The target is a bacterial polymerase nucleotidyl transferase domain-containing protein.

Target sequence: MAAEKTKLIKTIDKFIKETNKRFAIKRVVLFGSFVDGRYKKYSDIDLAVVSDGFKNMNYFDRLVALGTIAWKTKTTEIEALGFTEKEYKKADDMDILGEIKKNGKIIYENTALYRRNKDSAK

Starting nanobody binder, numbered sequentially along the chain: EVQLVESGGGLVQAGGSLRLFCAASGFTISNYTMAWLRQAPGKRREWVALILASGYPFYADSVKDRFTISRDNAKNTVSLQMNSLKPEDTAIYFCARAYLPDDILWGQGTQVTVSS

Modelled complex:
Amino acid sequence: MAAEKTKLIKTIDKFIKETNKRFAIKRVVLFGSFVDGRYKKYSDIDLAVVSDGFKNMNYFDRLVALGTIAWKTKTTEIEALGFTEKEYKKADDMDILGEIKKNGKIIYENTALYRRNKDSAK
Amino acid sequence: EVQLVESGGGLVQAGGSLRLFCAASGFTISNYTMAWLRQAPGKRREWVALILASGYPFYADSVKDRFTISRDNAKNTVSLQMNSLKPEDTAIYFCARAYLPDDILWGQGTQVTVSS
Repeated sequence: MAAEKTKLIKTIDKFIKETNKRFAIKRVVLFGSFVDGRYKKYSDIDLAVVSDGFKNMNYFDRLVALGTIAWKTKTTEIEALGFTEKEYKKADDMDILGEIKKNGKIIYENTALYRRNKDSAK
Repeated sequence: EVQLVESGGGLVQAGGSLRLFCAASGFTISNYTMAWLRQAPGKRREWVALILASGYPFYADSVKDRFTISRDNAKNTVSLQMNSLKPEDTAIYFCARAYLPDDILWGQGTQVTVSS
């Protein structure tokens, strides 16, 4: 119970920390079976990662980049998708991102990111 | 040894339908995002569709509303239903296990030819 929640939080935080080094994250949304309350095993953690660092990447290349981070951080129970802020704002009920926005839970948000030129060395 | 094997390609008239299958062996697809990509003669390989381990699908704009990606974890297969086919859909179609940029597992591909 508490130990499982702590491990889940630590897993997600490790992934977000490393991802933020490559893609300046605006927000992360948790979705899928975990949000629905049906999750009893930590086999799949579905995250939508919103960053303008994905602007020139198709969904497949974004998936591969985020999967690489999950593998390197040993957080491979995370399945992460990348979206731009524009895609996130334009999503409607008829597409998957619209469902993520409707049924997902924002677990990370950086409201000050757009004002800063983050260190490119990260 | 891990493998992906595509099947179901062939020659079809424009406006027709075709269903591709991808059988995985040596690993269980249930934990992976699976994808279809295609390569037309003289062109770069392009992404067509992907489906998360959770079952959420995503599509390239050029095939949205015409193609449906599905997974059957019990049979360890991924499929691509292709409807309203156009000559520009002519390509070799590849199944992929998408994970690492240098460690994507690919099948050998199956030819789809759409005649006008």

Every structure and effect on binding described here comes from computation rather than experiment.

## Design 1

In which direction do L50V and F58K push binding?

Prediction: Downward, so the starting design remains the incumbent, the best so far. In the binder's CDR2, L50 packs against target Y59, and F58 against target L81, F83 and I96. The variant has no reliable pose, but shrinking one side chain and charging the other plausibly weakens this hydrophobic packing.

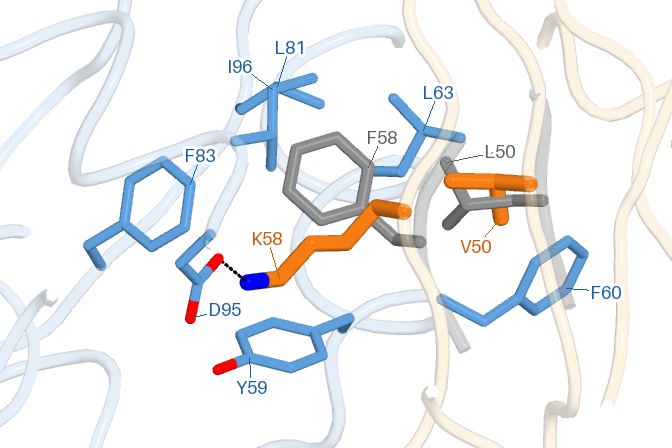
L50V and F58K near target Y59, L81, F83 and I96, with old side chains gray, new ones orange and target residues blue. In every panel, a dashed line is a polar contact in that particular model; a bond that most other predictions lack is treated as absent in the text.

## Design 2

Does the Y56F, I104T variant gain or lose affinity?

Prediction: It loses affinity. Binder Y56 (CDR2) rests on target I96, and I104 (CDR3) on target F60. Threonine may cover that ring less well, though the new pose is uncertain.

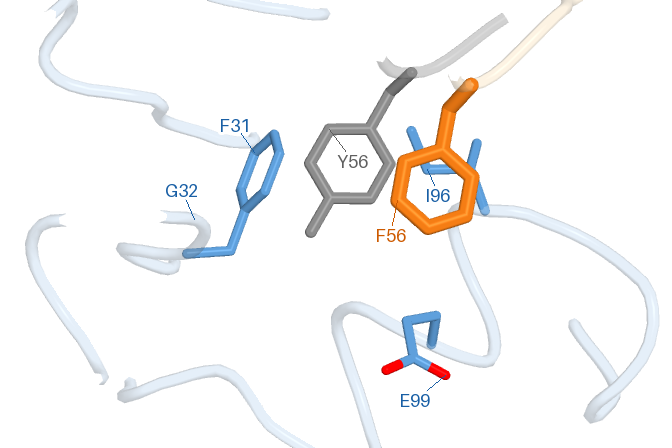
Y56F near target F31, I96 and E99.

## Design 3

Would you expect P101V and I104W to move affinity up or down?

Prediction: Down. In CDR3, P101 lies against target V64 and T68. Tryptophan at 104 might crowd target F60, but without a dependable pose the cause stays open.

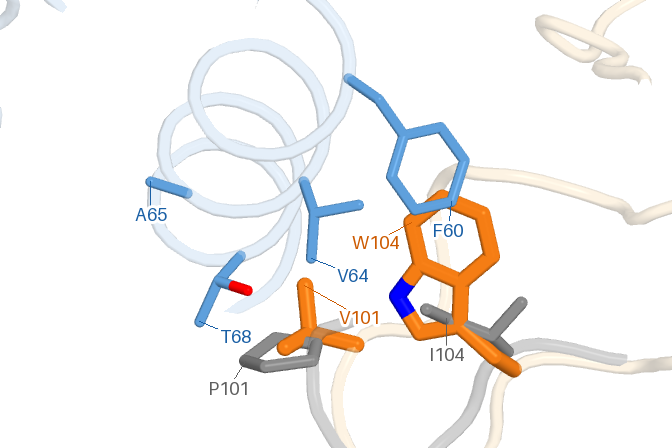
P101V and I104W, laid onto the incumbent's pose, near target F60, V64 and T68.

## Design 4

How do F58R, Y99L and I104W look for binding?

Prediction: Poor; binding deteriorates. Binder Y99 (CDR3) only grazes target V64, G67, T68 and T76. The pose is unresolved, so charge at 58 and bulk at 104 are only suspects.

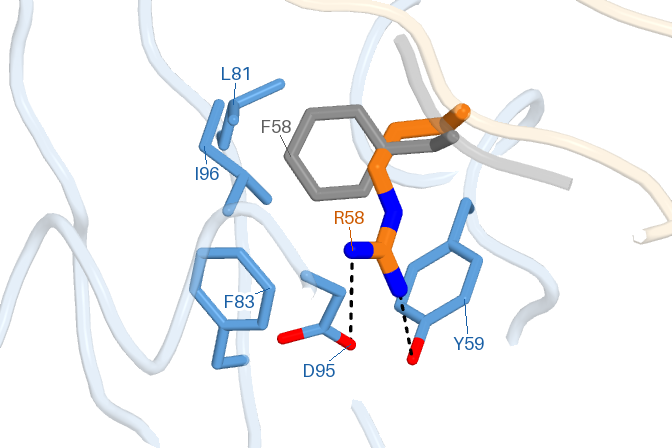
F58R near target L81, F83 and I96.

## Design 5

Which way do L52I, S54T and Y56G push binding?

Prediction: Downward. In CDR2, L52 packs against target F31 and L81, while S54 has no lasting contact. No trustworthy pose emerges, but glycine removes the ring that met target I96, a plausible cost.

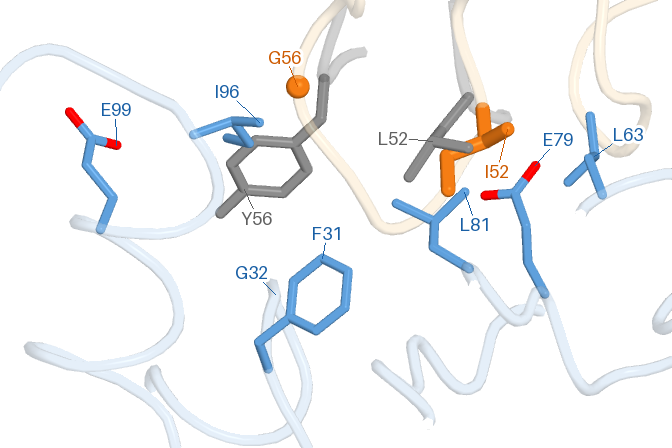
L52I and Y56G, laid onto the incumbent's pose, near target F31, L81 and I96.

## Design 6

Does the A35G, S54Q, Y56D variant gain or lose affinity?

Prediction: It loses a great deal. Binder A35 (CDR1) touches target F60. Losing its methyl group and bringing aspartate beside target I96 could both hurt, though the variant cannot be placed with confidence.

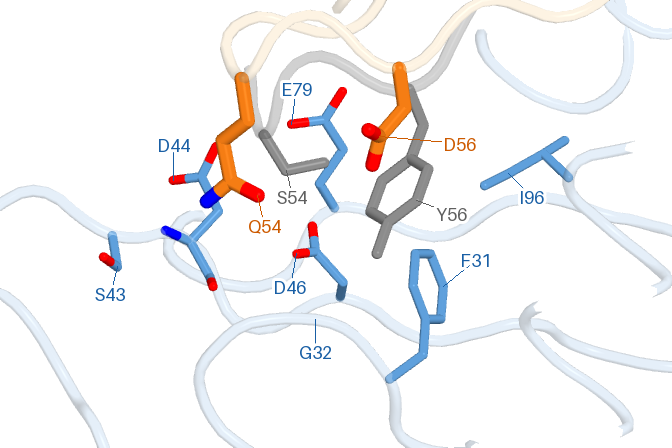
S54Q and Y56D near target D44, D46, E79 and I96.

## Design 7

In your opinion, do A53T and L100Y move affinity up or down?

Prediction: Up, and this becomes the incumbent. In CDR2, A53 only brushed target E79. T53 packs against and hydrogen-bonds to target D44 and E79, and its backbone also bonds to E79. In CDR3, Y100 keeps leucine's contact with target W71 and adds T68.

A hydroxyl suits carboxylates and a broad ring suits tryptophan, so either mutation could help, even though binder L52 leaves target L81.

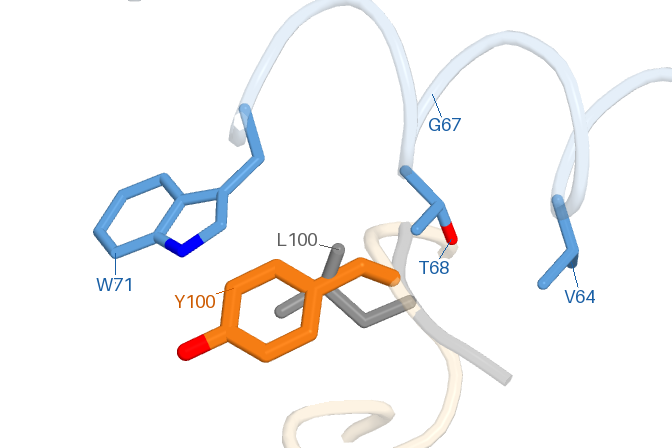
L100Y near target T68 and W71.

## Design 8

How do A35F and T53F look for binding?

Prediction: Very poor. The pose is unreliable, but phenylalanine at 53 lacks the hydroxyl that suited target D44 and E79, and a ring at 35 may not fit against target F60.

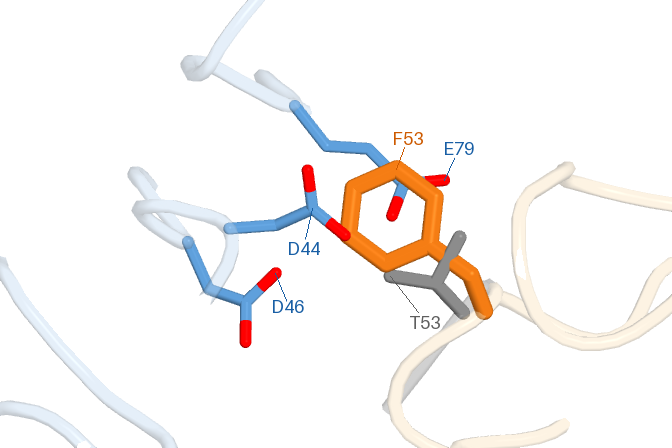
T53F near target D44, D46 and E79.

## Design 9

In which direction do L52I and F58Y push binding?

Prediction: Downward. Binder position 52 trades target F31 and E79 for L81. Y58 keeps phenylalanine's partners and adds target Y59, so the contacts offer no clear explanation.

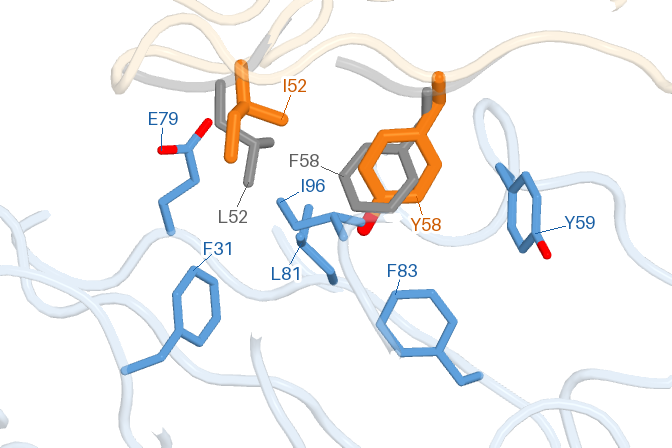
L52I and F58Y near target F31, Y59, L81 and F83.

## Design 10

Does the binder gain or lose affinity with Y56V and Y59F?

Prediction: It loses affinity. V56 holds target I96 but no longer reaches F31. Binder position 59 (CDR2) goes from no stable contact to grazing the target's own Y59. Binder T53 also loses its bond to target D44, and Y100 its contact with target T68, suggesting wider loosening.

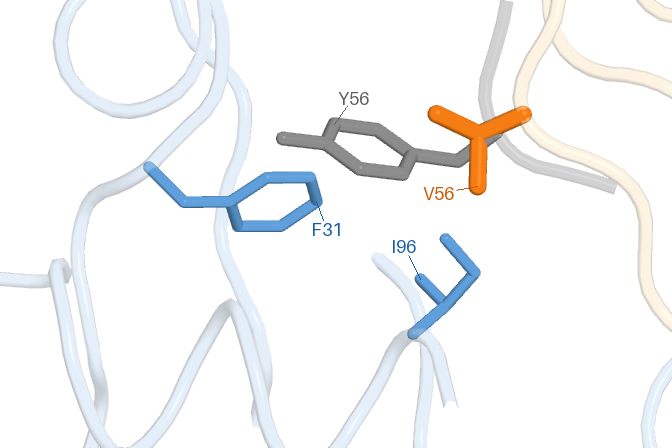
Y56V near target F31 and I96.

## Design 11

Would you say T33F, L52K and S54K move affinity up or down?

Prediction: Far down. In CDR1, T33 packed against target L63 and hydrogen-bonded to E79; F33 touches both, plus L81, without that bond. K52 gives up target F31 for salt bridges to D46 and E79, while K54 merely skims target D44 and D46. Binder T53 loses its backbone bond to E79. The salt bridges apparently cannot repay the lost packing and hydrogen bonds.

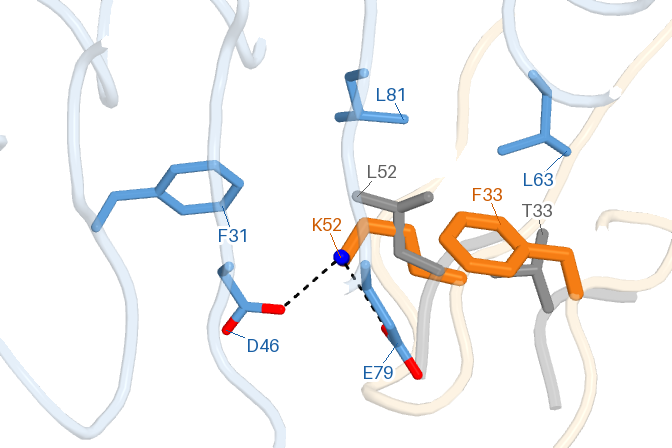
T33F and L52K near target D46, L63 and E79.

## Design 12

How do S54R, P57T and P101V look for binding?

Prediction: Promising; binding improves, and all three mutations join the incumbent. Where S54 hardly reached target D46 and E79, the long, positive R54 forms salt bridges with D46 and E99. T57 (CDR2) gives up proline's contact with target I96. V101 leaves target V64 but keeps T68 and hydrogen-bonds to it through the backbone, perhaps using the amide hydrogen that proline lacks.

Binder Y56 also gains a hydrogen bond to target E99, while T33 loses its bond to target E79. No single mutation can claim the improvement.

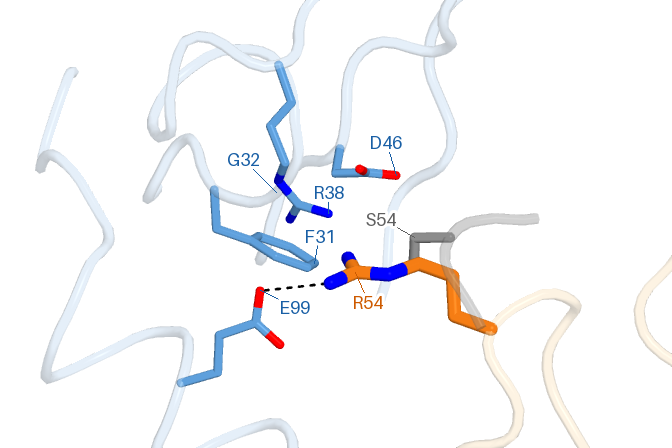
S54R near target D46 and E99.

## Design 13

Which way do A35M and Y56R push binding?

Prediction: Sharply downward, with no credible pose. Methionine may crowd target F60, and arginine replaces a tyrosine that packed against target D95 and I96 and bonded to E99.

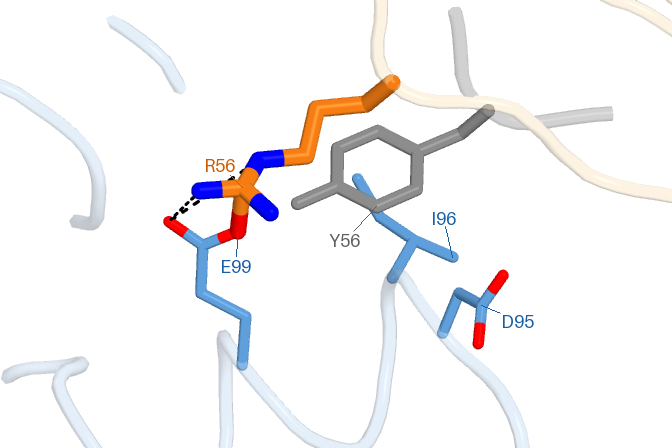
Y56R near target D95, I96 and E99.

## Design 14

Does the F58S, Y100E variant gain or lose affinity?

Prediction: It loses heavily. Binder F58 covered target Y59, F83, M94 and I96; serine only brushes Y59 and M94. E100 loses target T68 and scarcely meets W71. Hydrogen bonds return at target D44 and E79, but probably cannot replace so much packing.

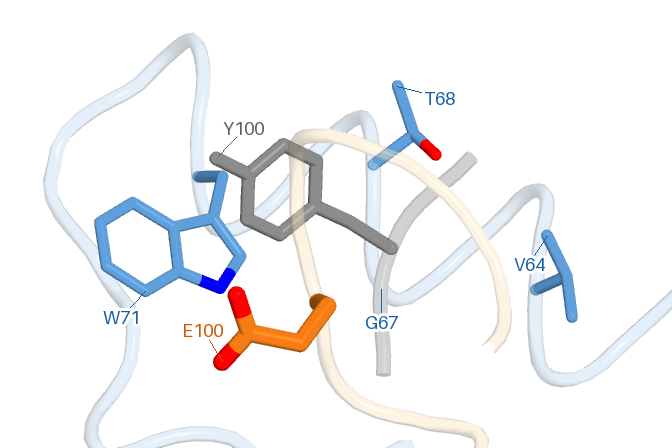
Y100E near target T68 and W71.

## Design 15

Do you expect Y56N and F58Y to move affinity up or down?

Prediction: Steeply down. Both new side chains pack only against target I96. Position 56 loses target D95 and the E99 bond, and position 58 loses target Y59, F83 and M94, which likely explains the drop.

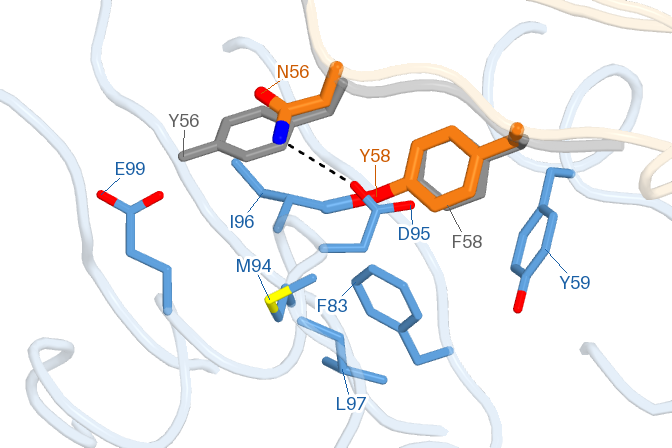
Y56N and F58Y near target Y59, F83, M94, I96 and E99.

## Design 16

How do T33E and Y99K look for binding?

Prediction: Unremarkable, with binding about unchanged, so the incumbent stays. E33 keeps target L63 but sits near the like-charged E79. K99 grazes target L63, V64 and G67 as tyrosine did, while missing W71. Both mutations may be tolerated, or their effects may cancel.

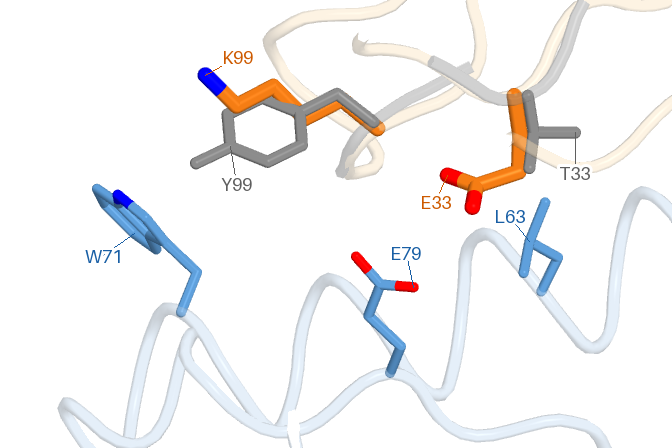
T33E and Y99K near target L63, W71 and E79.

## Design 17

In which direction do T33P and F58L push binding?

Prediction: Upward, giving a new incumbent. P33 keeps target L63, which binder L50 and L52 now also reach. L58 retains target Y59 and M94 but releases F83 and I96, and binder R54 and Y56 lose their bonds to target E99. Proline may stiffen CDR1, and leucine keeps 58 hydrophobic, but the contacts alone do not settle why the pair helps.

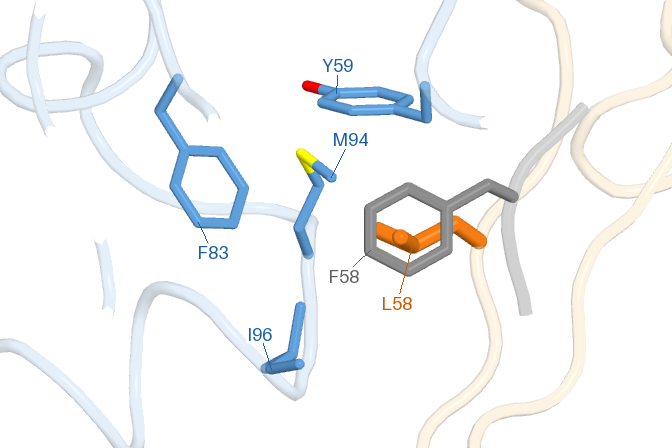
F58L near target Y59, F83, M94 and I96.

## Design 18

Does the R54L, Y100F variant gain or lose affinity?

Prediction: Neither; affinity is about the same, and the incumbent stands. L54 exchanges the salt bridge to target D46 for packing against F31 and D46. F100 meets target T68 and W71 as tyrosine did. Neither the charge at 54 nor the hydroxyl at 100 seems essential.

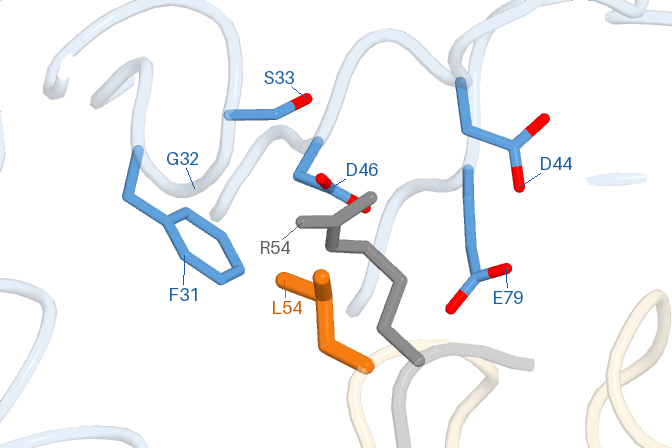
R54L near target F31 and D46.

## Design 19

What is your view: do P33R, L50F and Y99R move affinity up or down?

Prediction: Far down. R33 keeps target L63 and adds E79; F50 keeps target Y59 and L63 and adds L81. However, R99 only skims target V64, G67 and T68, whereas Y99 had come to pack against target T76 and hydrogen-bond to its backbone. Binder L52 also leaves target L63, perhaps displaced by the added bulk.

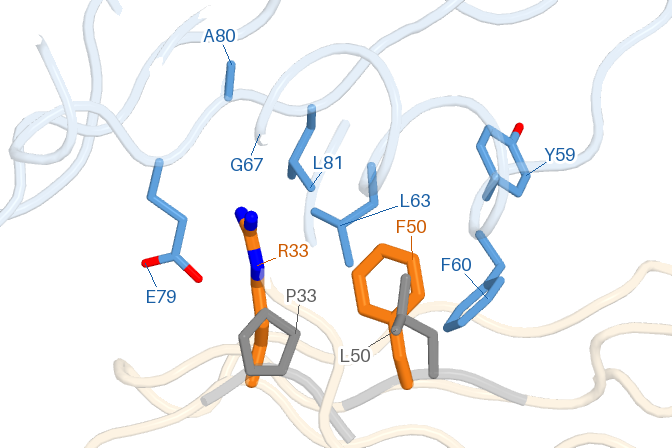
P33R and L50F near target Y59, L63, E79 and L81.

## What this target wants

Design 17 is the best overall, with a confidently modelled interface and far better predicted binding than the start. It carries T33P, A53T, S54R, P57T, F58L, L100Y and P101V.

Final sequence: EVQLVESGGGLVQAGGSLRLFCAASGFTISNYPMAWLRQAPGKRREWVALILTRGYTLYADSVKDRFTISRDNAKNTVSLQMNSLKPEDTAIYFCARAYYVDDILWGQGTQVTVSS

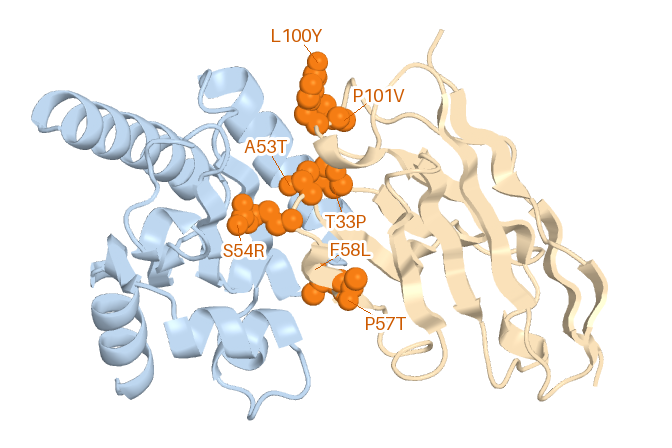
The final complex, with the target pale blue, the binder pale orange and side chains that differ from the start as orange spheres.

The predictions favor hydrophobic cover for the target's helical Y59, F60 and L63. Binder A35, A98, I104 and framework residues L37, W47 and W106 surround F60. P33, L50 and L52 meet L63, while W47, L50 and L58 meet Y59.

Around this core, they favor tyrosine at binder 56 for target F31 and I96, leucine at 58 for target M94, and an aromatic ring at 100 for target T68 and W71. Binder T53 suits target E79, while Y99 and V101 hydrogen-bond to target T76 and T68. Beside target D46, either arginine or leucine appears acceptable at 54.

The predictions discourage replacing A35 or Y56, placing polar or charged side chains at 58, and adding large ones at 33, 50, 53 or 104. Because every mutation was tested alongside others, these preferences remain inferences.